Mutating a nanobody against a RelE/ParE family toxin

The starting design is a 116-residue nanobody that sits against a mostly helical face of its target, a type II toxin-antitoxin system RelE/ParE family toxin from Eubacteriales.

Target sequence: MKLRYTPEARADVREMLEYIRETLKNPLAANRIAARLLESCSRLKDQPLMGATLAEKVGRETDLRYLISGKHIVFYRVEDDAVSVIRILDGRTNYMRVLFHEQN

Starting design: EVQLVESGGGLVQAGGSLGLSCSASGLADRIYLMGWYRQAPGKQREFVARITFDGITYYADTVKGRFTISRDNAKNTVYLQMNSLKPEDTAVYYCSSQAYFEDEYWGQGTLVTVSS

Predicted structure:
């Protein structure tokens, strides 16, 4: 299967790496985390169902699946001809608010 | 423009060894992930090995202990040393490269034939 990244997923990675590199002053960790995330996502081409279903975890209707990579969670969808990485978020944050666009 | 050029394929007898290389040009400054895949006649393309820019390696179970992936970051080149080759390793071997979280690039492939 093909592997795609949404514009939002690419922005998630850029913001995360910029924070680690510039705010935490740790460019080596940023590079290492980027490499690990990229490799984790690449495995979805071969094993698109390796992540768990998000609907079961959170009790909401959604077709997303998730994969844990270090301290981050990769949210993705299996489509007809591709795996789409939708978001890549810090698992220690309120990622539900970000993921479901909740205002209140 | 992006080009990946594989070399080193050929005919080898079972039990033998063969080294492949793949040079990447036209890519952005940092290549996070390079790898090797293979496709035998009538089969789907399968993962063989991946290596990160910082040297962490990943292998398919079918090649662990026999194949070694390495890279030269200064040359943007990835290598695959294949030892103890078996007829089941016969395939077209493809190099892949991925910079950042963007589309993957693929080479044209190099044929490896392992005779019994």
């Amino acid at each position: 299967m093909k592997l795609r990244y949404t514009p939002e997923a690419r922005a998630d990675v850029r913001e995360m790496l910029e924070y680690i590199r510039e705010t935490l002053k740790n460019p080596l960790a940023a590079n290492r985390i980027a490499a690990r995330l990229l490799e984790s996502c690449s495995r979805l081409k071969d094993q698109p169902l390796m992540g768990a279903t998000l609907a079961e975890k959170v009790g909401r209707e959604t077709d997303l699946r998730y994969l844990i990579s270090g301290k981050h969670i990769v949210f993705y969808r299996v489509e007809d001809d591709a795996v789409s990485v939708i978001r890549i978020l810090d698992g220690r944050t309120n990622y539900m608010r970000v993921l479901f666009h909740e205002q209140n | 423009e992006v080009q990946l050029v594989e070399s080193g394929g050929g005919l080898v007898q079972a039990g033998g060894s063969l080294g492949l290389s793949c040079s990447a040009s036209g890519l952005a400054d940092r290549i996070y992930l390079m790898g090797w895949y293979r496709q035998a006649p009538g089969k789907q393309r399968e993962f063989v090995a991946r290596i990160t820019f910082d040297g962490i390696t990943y292998y398919a179970d079918t090649v662990k202990g026999r194949f070694t992936i390495s890279r030269d970051n200064a040359k943007n080149t990835v290598y695959l040393q294949m030892n103890s080759l078996k007829p089941e390793d016969t395939a077209v071997y493809y190099c892949s490269s991925q910079a950042y979280f963007e589309d993957e690039y693929w080479g044209q492939g190099t044929l490896v034939t392992v005779s019994s």

Residues are numbered sequentially along each chain, without an antibody scheme. All three binder loops, CDR1, CDR2 and CDR3, meet the target's stretch from Asn31 to Lys45, where nonpolar side chains lie among charged ones. CDR3 also reaches the target's Tyr5, Val13 and Arg14. Every structure and binding change here is predicted computationally, and none is confirmed by measurement.

Each round mutates the parent sequence, meaning the best design so far.

Round 1 tries Asp54→Arg in CDR2, where the aspartate forms a salt bridge with the target's Arg36. The prediction is a large regression from the parent sequence. No reliable pose emerges, probably because an attraction has become a repulsion between two positive charges.

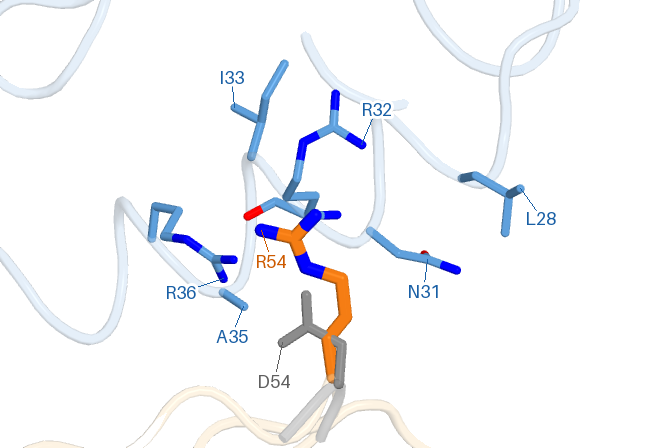
Asp54→Arg laid onto the earlier pose near target Arg32, Ala35 and Arg36, with the old side chain gray, the new one orange and target residues blue. Only one of the repeated predictions is pictured each time, with dashes for its possible hydrogen bonds; only those that persist from model to model count as bonds in the text.

Round 2 tests Arg50→Gln. This CDR2 arginine pairs with the target's Glu39 and rests against Ser42. The computed outcome is a much less stable complex. The binder can no longer be placed with confidence, which suggests that a neutral amide cannot replace the charge facing Glu39.

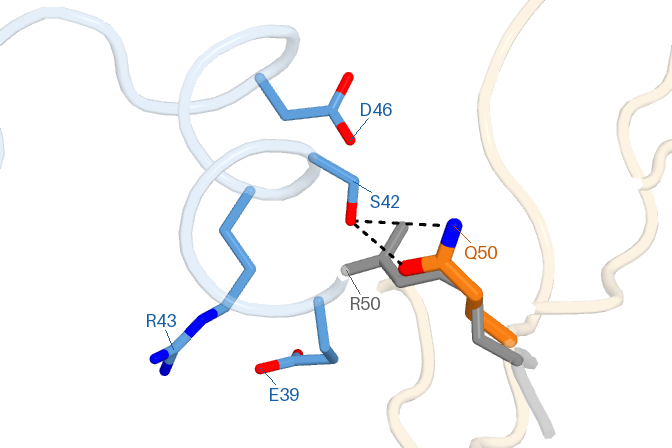
Arg50→Gln beside target Glu39, Ser42, Arg43 and Asp46.

Round 3 combines Phe53→Leu + Phe101→Tyr. Phe53 in CDR2 touches the target's Asn31 and Ala35, while Phe101 in CDR3 nestles among its Tyr5, Val13, Leu37 and Leu38. All told, the variant is predicted to bind more weakly. Its pose is uncertain, and the cost could lie in losing one ring, pushing a hydroxyl into a greasy patch, or both.

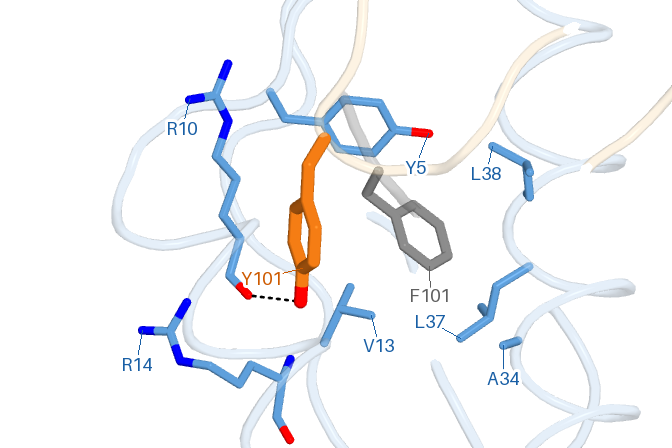
Phe101→Tyr among target Tyr5, Val13, Leu37 and Leu38.

Round 4 makes Phe53→Gly, removing the ring that lies on the target's Asn31 and Ala35. With glycine, the modelled binder holds the target far less firmly. It finds no convincing pose, likely because glycine offers no side chain for packing and loosens the loop.

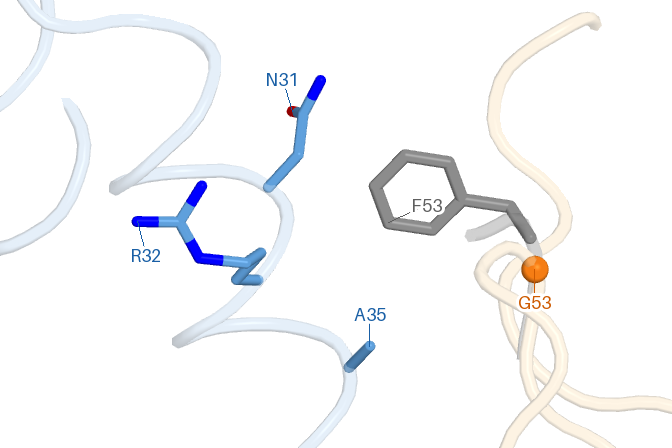
Phe53→Gly near target Asn31, Arg32 and Ala35.

Round 5 tries Arg50→Tyr + Tyr100→Arg, changing the partner of the target's Glu39 and a CDR3 ring that leans on its Arg14. The predicted verdict is that binding worsens sharply. The pose is unresolved. Losing the salt bridge would fit round 2, though a new positive charge near Arg14 may also contribute.

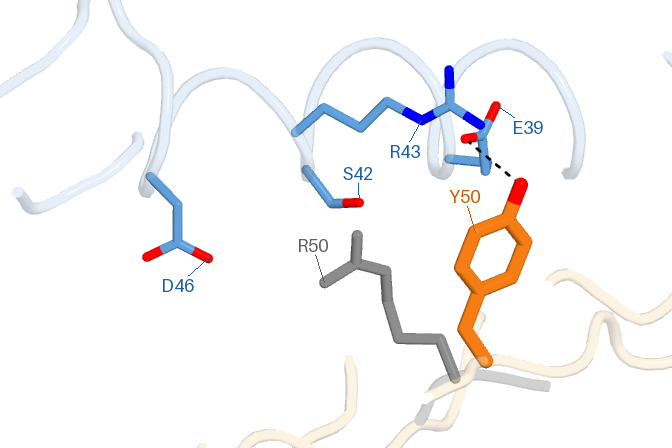
Arg50→Tyr beside target Glu39, Ser42, Arg43 and Asp46.

Round 6 makes Tyr32→Leu in CDR1, where the tyrosine contacts the target's Ala34 and Leu38. The variant is expected to gain a great deal of affinity, and it becomes the parent sequence. Leu32 lies against target Asn31, Ala34 and Ala35, and the binder's Tyr100 now reaches target Leu17. A smaller nonpolar side chain probably fits the shallow surface of the two alanines better.

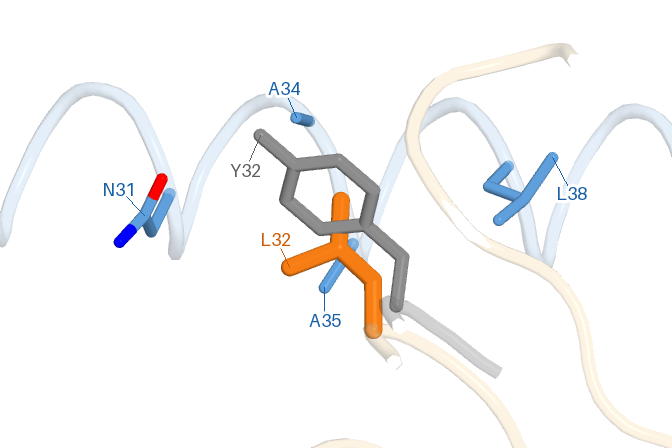
Tyr32→Leu against target Asn31, Ala34, Ala35 and Leu38.

Round 7 pairs Gln98→Leu + Tyr100→His in CDR3. Gln98 touches the target's Leu38, while Tyr100 contacts its Leu17 and Ala34 and hydrogen bonds to Asn31. The prediction shows essentially no change from the parent sequence, which stays. Leu98 keeps the Leu38 contact, and His100 only grazes that residue. The tyrosine's contacts may matter little, unless the mutations offset each other.

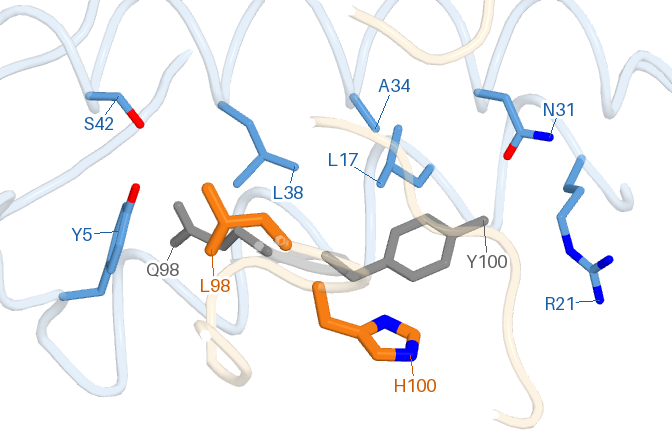
Gln98→Leu + Tyr100→His near target Leu17, Asn31, Ala34 and Leu38.

Round 8 tests Arg50→Leu + Tyr58→Arg in CDR2. Both old residues touch the target's Glu39, with Arg50 supplying the salt bridge. The computed outcome leaves the complex about as stable as before, and the pair is not kept. Leu50 still touches Glu39, though the binder's Leu33 no longer does. Arg58 bridges to target Glu39 and Asp46 and hydrogen bonds to Ser42, despite lying near the like-charged Arg43. It plausibly takes over the job of Arg50, which would explain the contrast with rounds 2 and 5.

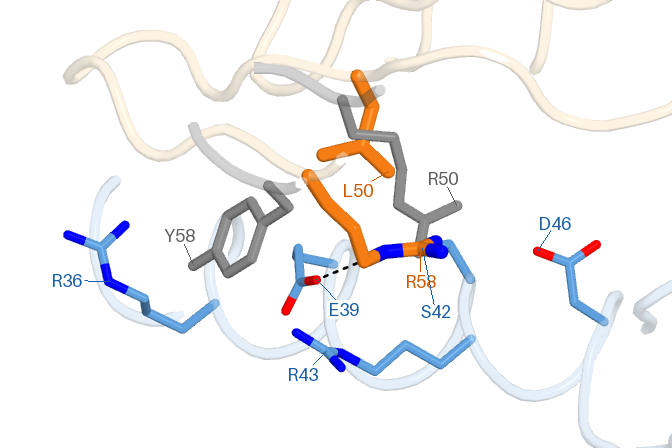
Arg50→Leu + Tyr58→Arg beside target Glu39, Ser42, Arg43 and Asp46.

Round 9 tries Met34→Trp + Tyr58→Arg. Met34 in CDR1 has no lasting contact with the target, and Tyr58 rests on target Glu39. All told, the variant is predicted to bind more strongly, and both mutations enter the parent sequence. Arg58 forms a salt bridge with Glu39 while brushing target Arg43, and Trp34 stays off the interface. A second arginine at Glu39 is a likely reason, but an indirect effect of the tryptophan cannot be excluded.

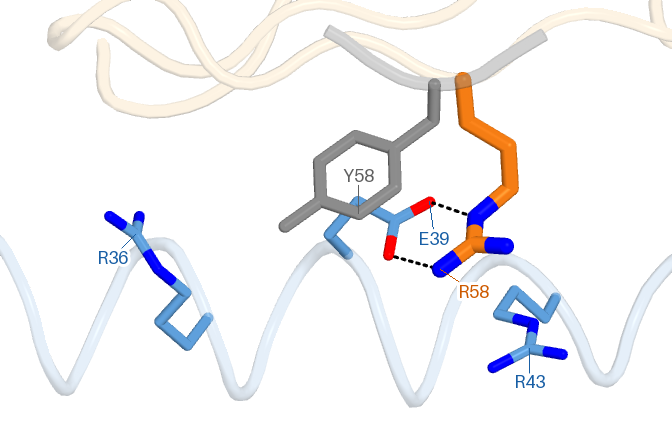
Tyr58→Arg near target Arg36, Glu39 and Arg43.

Round 10 makes Thr52→Glu, at a CDR2 position that sits on the target's Ala35. With glutamate, the modelled binder holds the target much less firmly. No dependable pose remains. The longer side chain may be crowded here, and its charge may repel target Glu39.

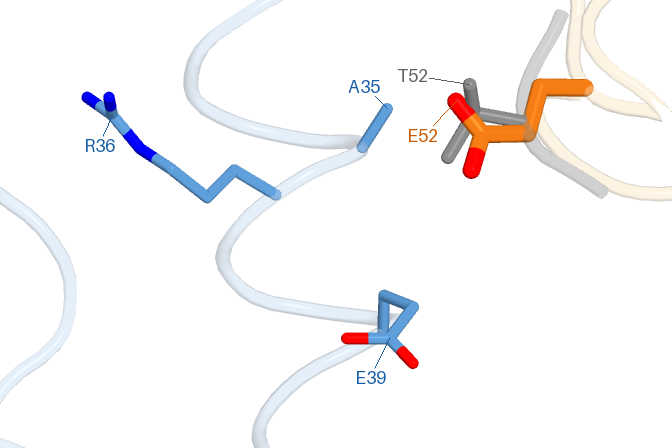
Thr52→Glu beside target Ala35, Arg36 and Glu39.

Round 11 combines Leu32→Ile + Glu104→Trp. Leu32 covers the target's Asn31, Ala34, Ala35 and Leu38, and Glu104 in CDR3 pairs with its Lys45. The predicted verdict is far worse binding. Ile32 keeps the same neighbours, but Trp104 makes no stable contact. The binder's Tyr37 loses its hydrogen bond to Lys45, and its Leu33 leaves target Leu38 and Glu39. New salt bridges from binder Arg30 to target Glu18 and Glu22 do not compensate. Releasing Lys45 looks the likelier cause, although neither mutation is tested alone.

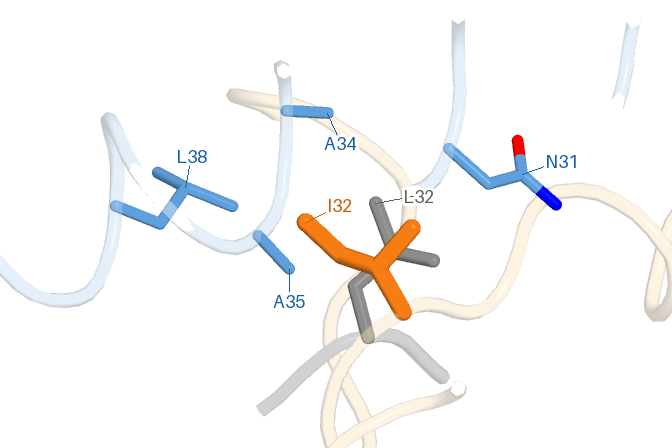
Leu32→Ile against target Asn31, Ala34, Ala35 and Leu38.

Round 12 tests Ala28→Ser, at a CDR1 position with no regular target contact. The variant is expected to keep about the same affinity and is not carried forward. Serine finds no partner either, which probably explains the indifference.

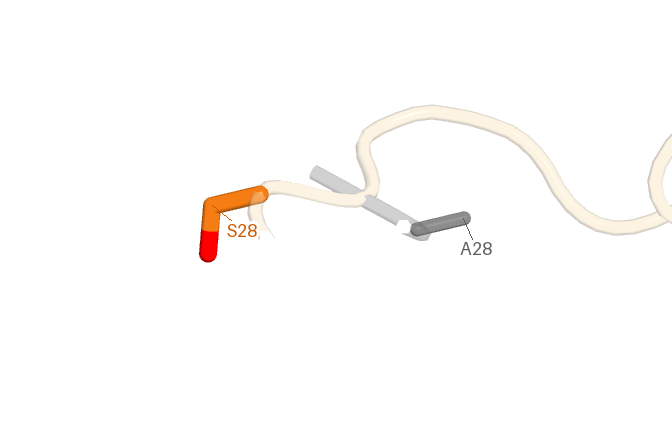
Ala28→Ser with the old binder laid onto the new pose and no target residue near enough to draw.

Round 13 tries Tyr100→Asp, replacing a ring that now rests on the target's Leu17. The prediction is an improvement on the parent sequence, and the mutation is kept. Asp100 only skims target Leu38. Elsewhere, the binder's Glu102 replaces its Asp103 as the partner of target Arg10, Arg50 gains packing against target Glu39, and Phe101 loses touch with target Ile88. The aspartate's own contacts do not explain the gain. The loop may settle differently, or the negative charge may suit this arginine-rich surface.

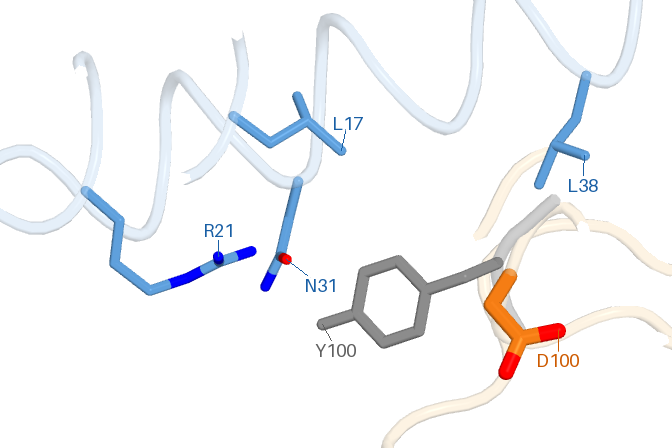
Tyr100→Asp near target Leu17, Arg21, Asn31 and Leu38.

Round 14 makes Arg30→His in CDR1, where the arginine just brushes the target's Asn31. The computed outcome leaves the complex essentially unchanged, so the parent sequence stays. His30 makes no consistent contact, and there was apparently little to lose.

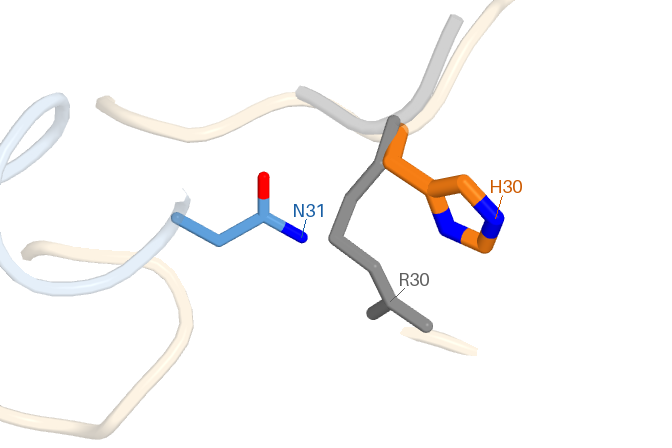
Arg30→His near target Asn31.

Round 15 tests Leu32→Gln, with the leucine lying on the target's Asn31, Ala35 and Leu38. All told, the variant is predicted to bind more weakly. Gln32 hydrogen bonds to Asn31 and keeps Ala35 but gives up Leu38. CDR3 contacts also shift: Asp100 pairs with target Arg21, and Phe101 trades target Ala34 for Ile88. The new polar contacts seem not to repay the lost nonpolar packing.

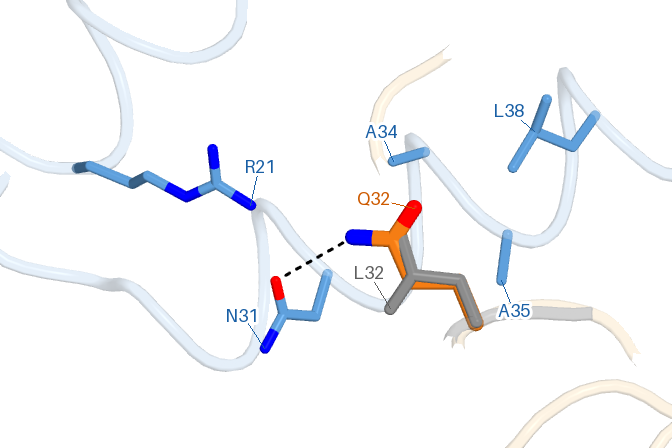
Leu32→Gln beside target Asn31, Ala35 and Leu38.

Round 16 pairs Leu32→Tyr + Phe53→Tyr. Leu32 has the same partners as before, and Phe53 now spans the target's Leu28, Asn31, Arg32 and Ala35. With both tyrosines, the modelled binder holds the target less firmly. Tyr32 keeps its position's packing and hydrogen bonds to target Arg21 and Asn31, but Tyr53 retains only a glancing contact with Ala35. Either mutation could be responsible, since round 6 also favors leucine over tyrosine.

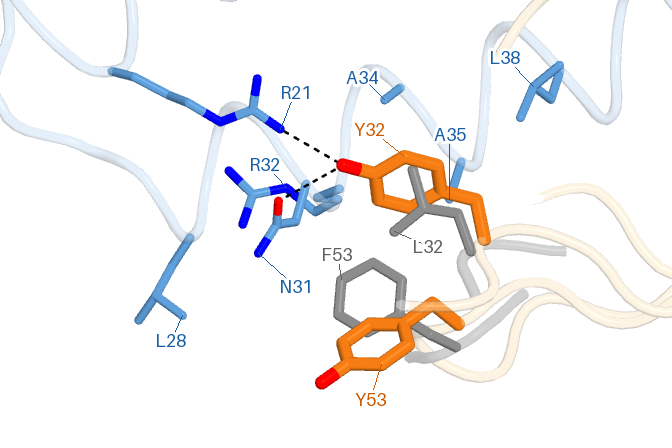
Leu32→Tyr + Phe53→Tyr near target Arg21, Leu28, Asn31 and Ala35.

Round 17 tries Leu32→Ile + Asp54→Leu, changing the leucine on the target's Asn31, Ala35 and Leu38 and the aspartate paired with its Arg36. The predicted verdict is that binding worsens greatly. There is no trustworthy pose. Losing the salt bridge would fit round 1, though isoleucine may share the blame.

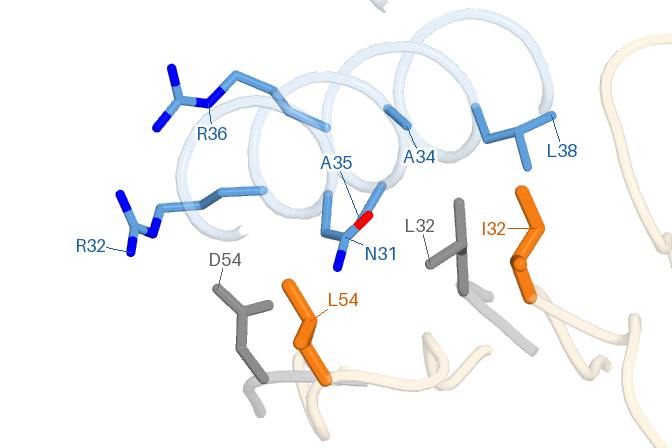
Leu32→Ile + Asp54→Leu beside target Asn31, Ala35, Arg36 and Leu38.

Round 18 makes Thr52→Asn, again opposite the target's Ala35. The variant is expected to lose much of its affinity. Asn52 still touches Ala35, and Gln98 gains a hydrogen bond to target Ser42. However, Arg50 loses packing against target Glu39 and Arg43, and Phe53 leaves target Leu28. Taken with round 10, this suggests a tight spot where a longer, more polar side chain disturbs its neighbours.

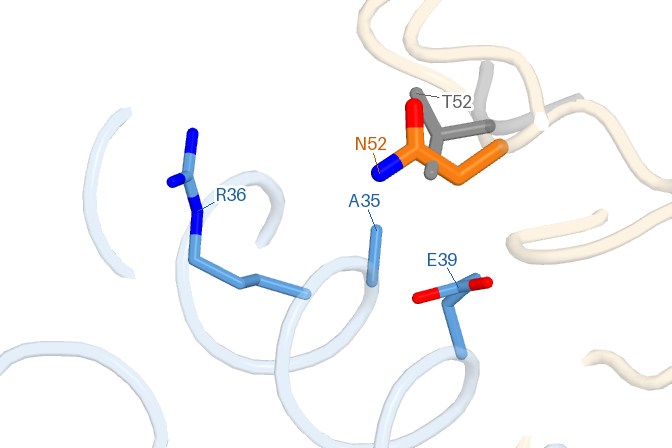
Thr52→Asn beside target Ala35, Arg36 and Glu39.

Round 19 tests Glu102→Trp in CDR3, where the glutamate forms a salt bridge with the target's Arg10. The prediction is a regression from the parent sequence. Trp102 spreads over target Tyr5, Arg10 and Val13, but the bridge is gone, and the binder's Leu32, Tyr37 and Phe53 lose target Leu38, Lys45 and Leu28, respectively. The bulky ring may nudge the whole binder out of position.

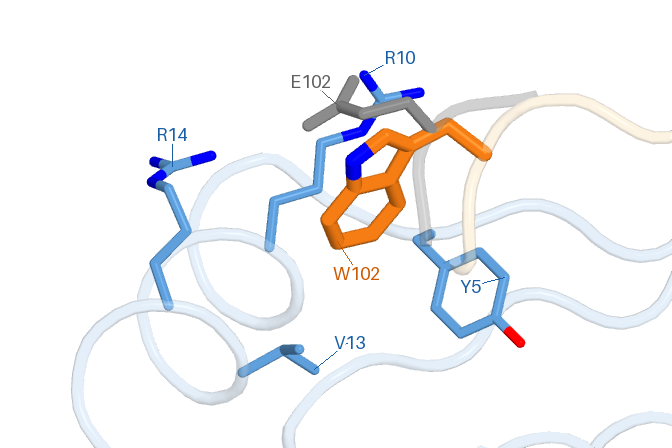
Glu102→Trp near target Tyr5, Arg10, Val13 and Arg14.

The best design overall is the one from round 13, carrying Tyr32→Leu + Met34→Trp + Tyr58→Arg + Tyr100→Asp. It is predicted to bind far better than the starting design, with a confidently modelled interface.

Final design: EVQLVESGGGLVQAGGSLGLSCSASGLADRILLWGWYRQAPGKQREFVARITFDGITRYADTVKGRFTISRDNAKNTVYLQMNSLKPEDTAVYYCSSQADFEDEYWGQGTLVTVSS

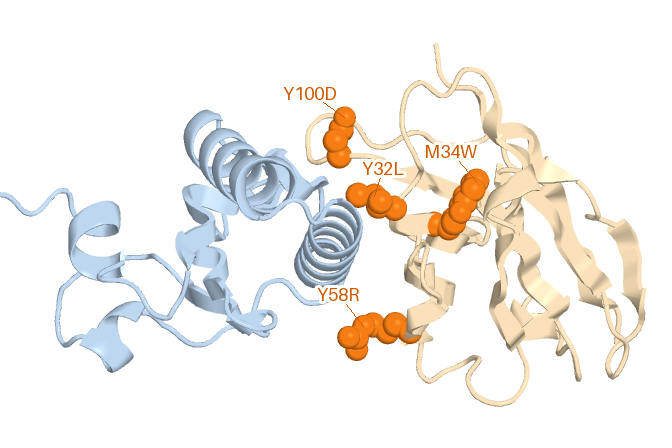
The whole final complex, with the target pale blue, the binder pale orange and side chains that differ from the start as orange spheres.

Against this target, the predictions favor a nonpolar center ringed by matched charges. In the center, they prefer leucine at binder position 32, against target Asn31, Ala35 and Leu38, with compact Thr52 and aromatic Phe53 also meeting Ala35. The binder's Leu33 and Gln98 help cover Leu38, and Phe101 fills the patch around target Tyr5, Val13 and Leu37, though it is never mutated alone.

Around the center, they favor acidic residues at binder positions 54, 102 and 104, facing target Arg36, Arg10 and Lys45, with framework Tyr37 also holding Lys45. Target Glu39 appears to need at least one arginine, and the best design supplies both Arg50 and Arg58. Aspartate does better than tyrosine at binder position 100, while positions 28 and 30 tolerate the changes tried.

The predictions argue against leaving those target charges unpaired, lengthening the side chain at binder position 52, stripping the ring from 53, or putting glutamine or tyrosine at 32. An extra hydrogen bond or a bigger ring is not expected to help when it costs the packing and salt bridges already in place.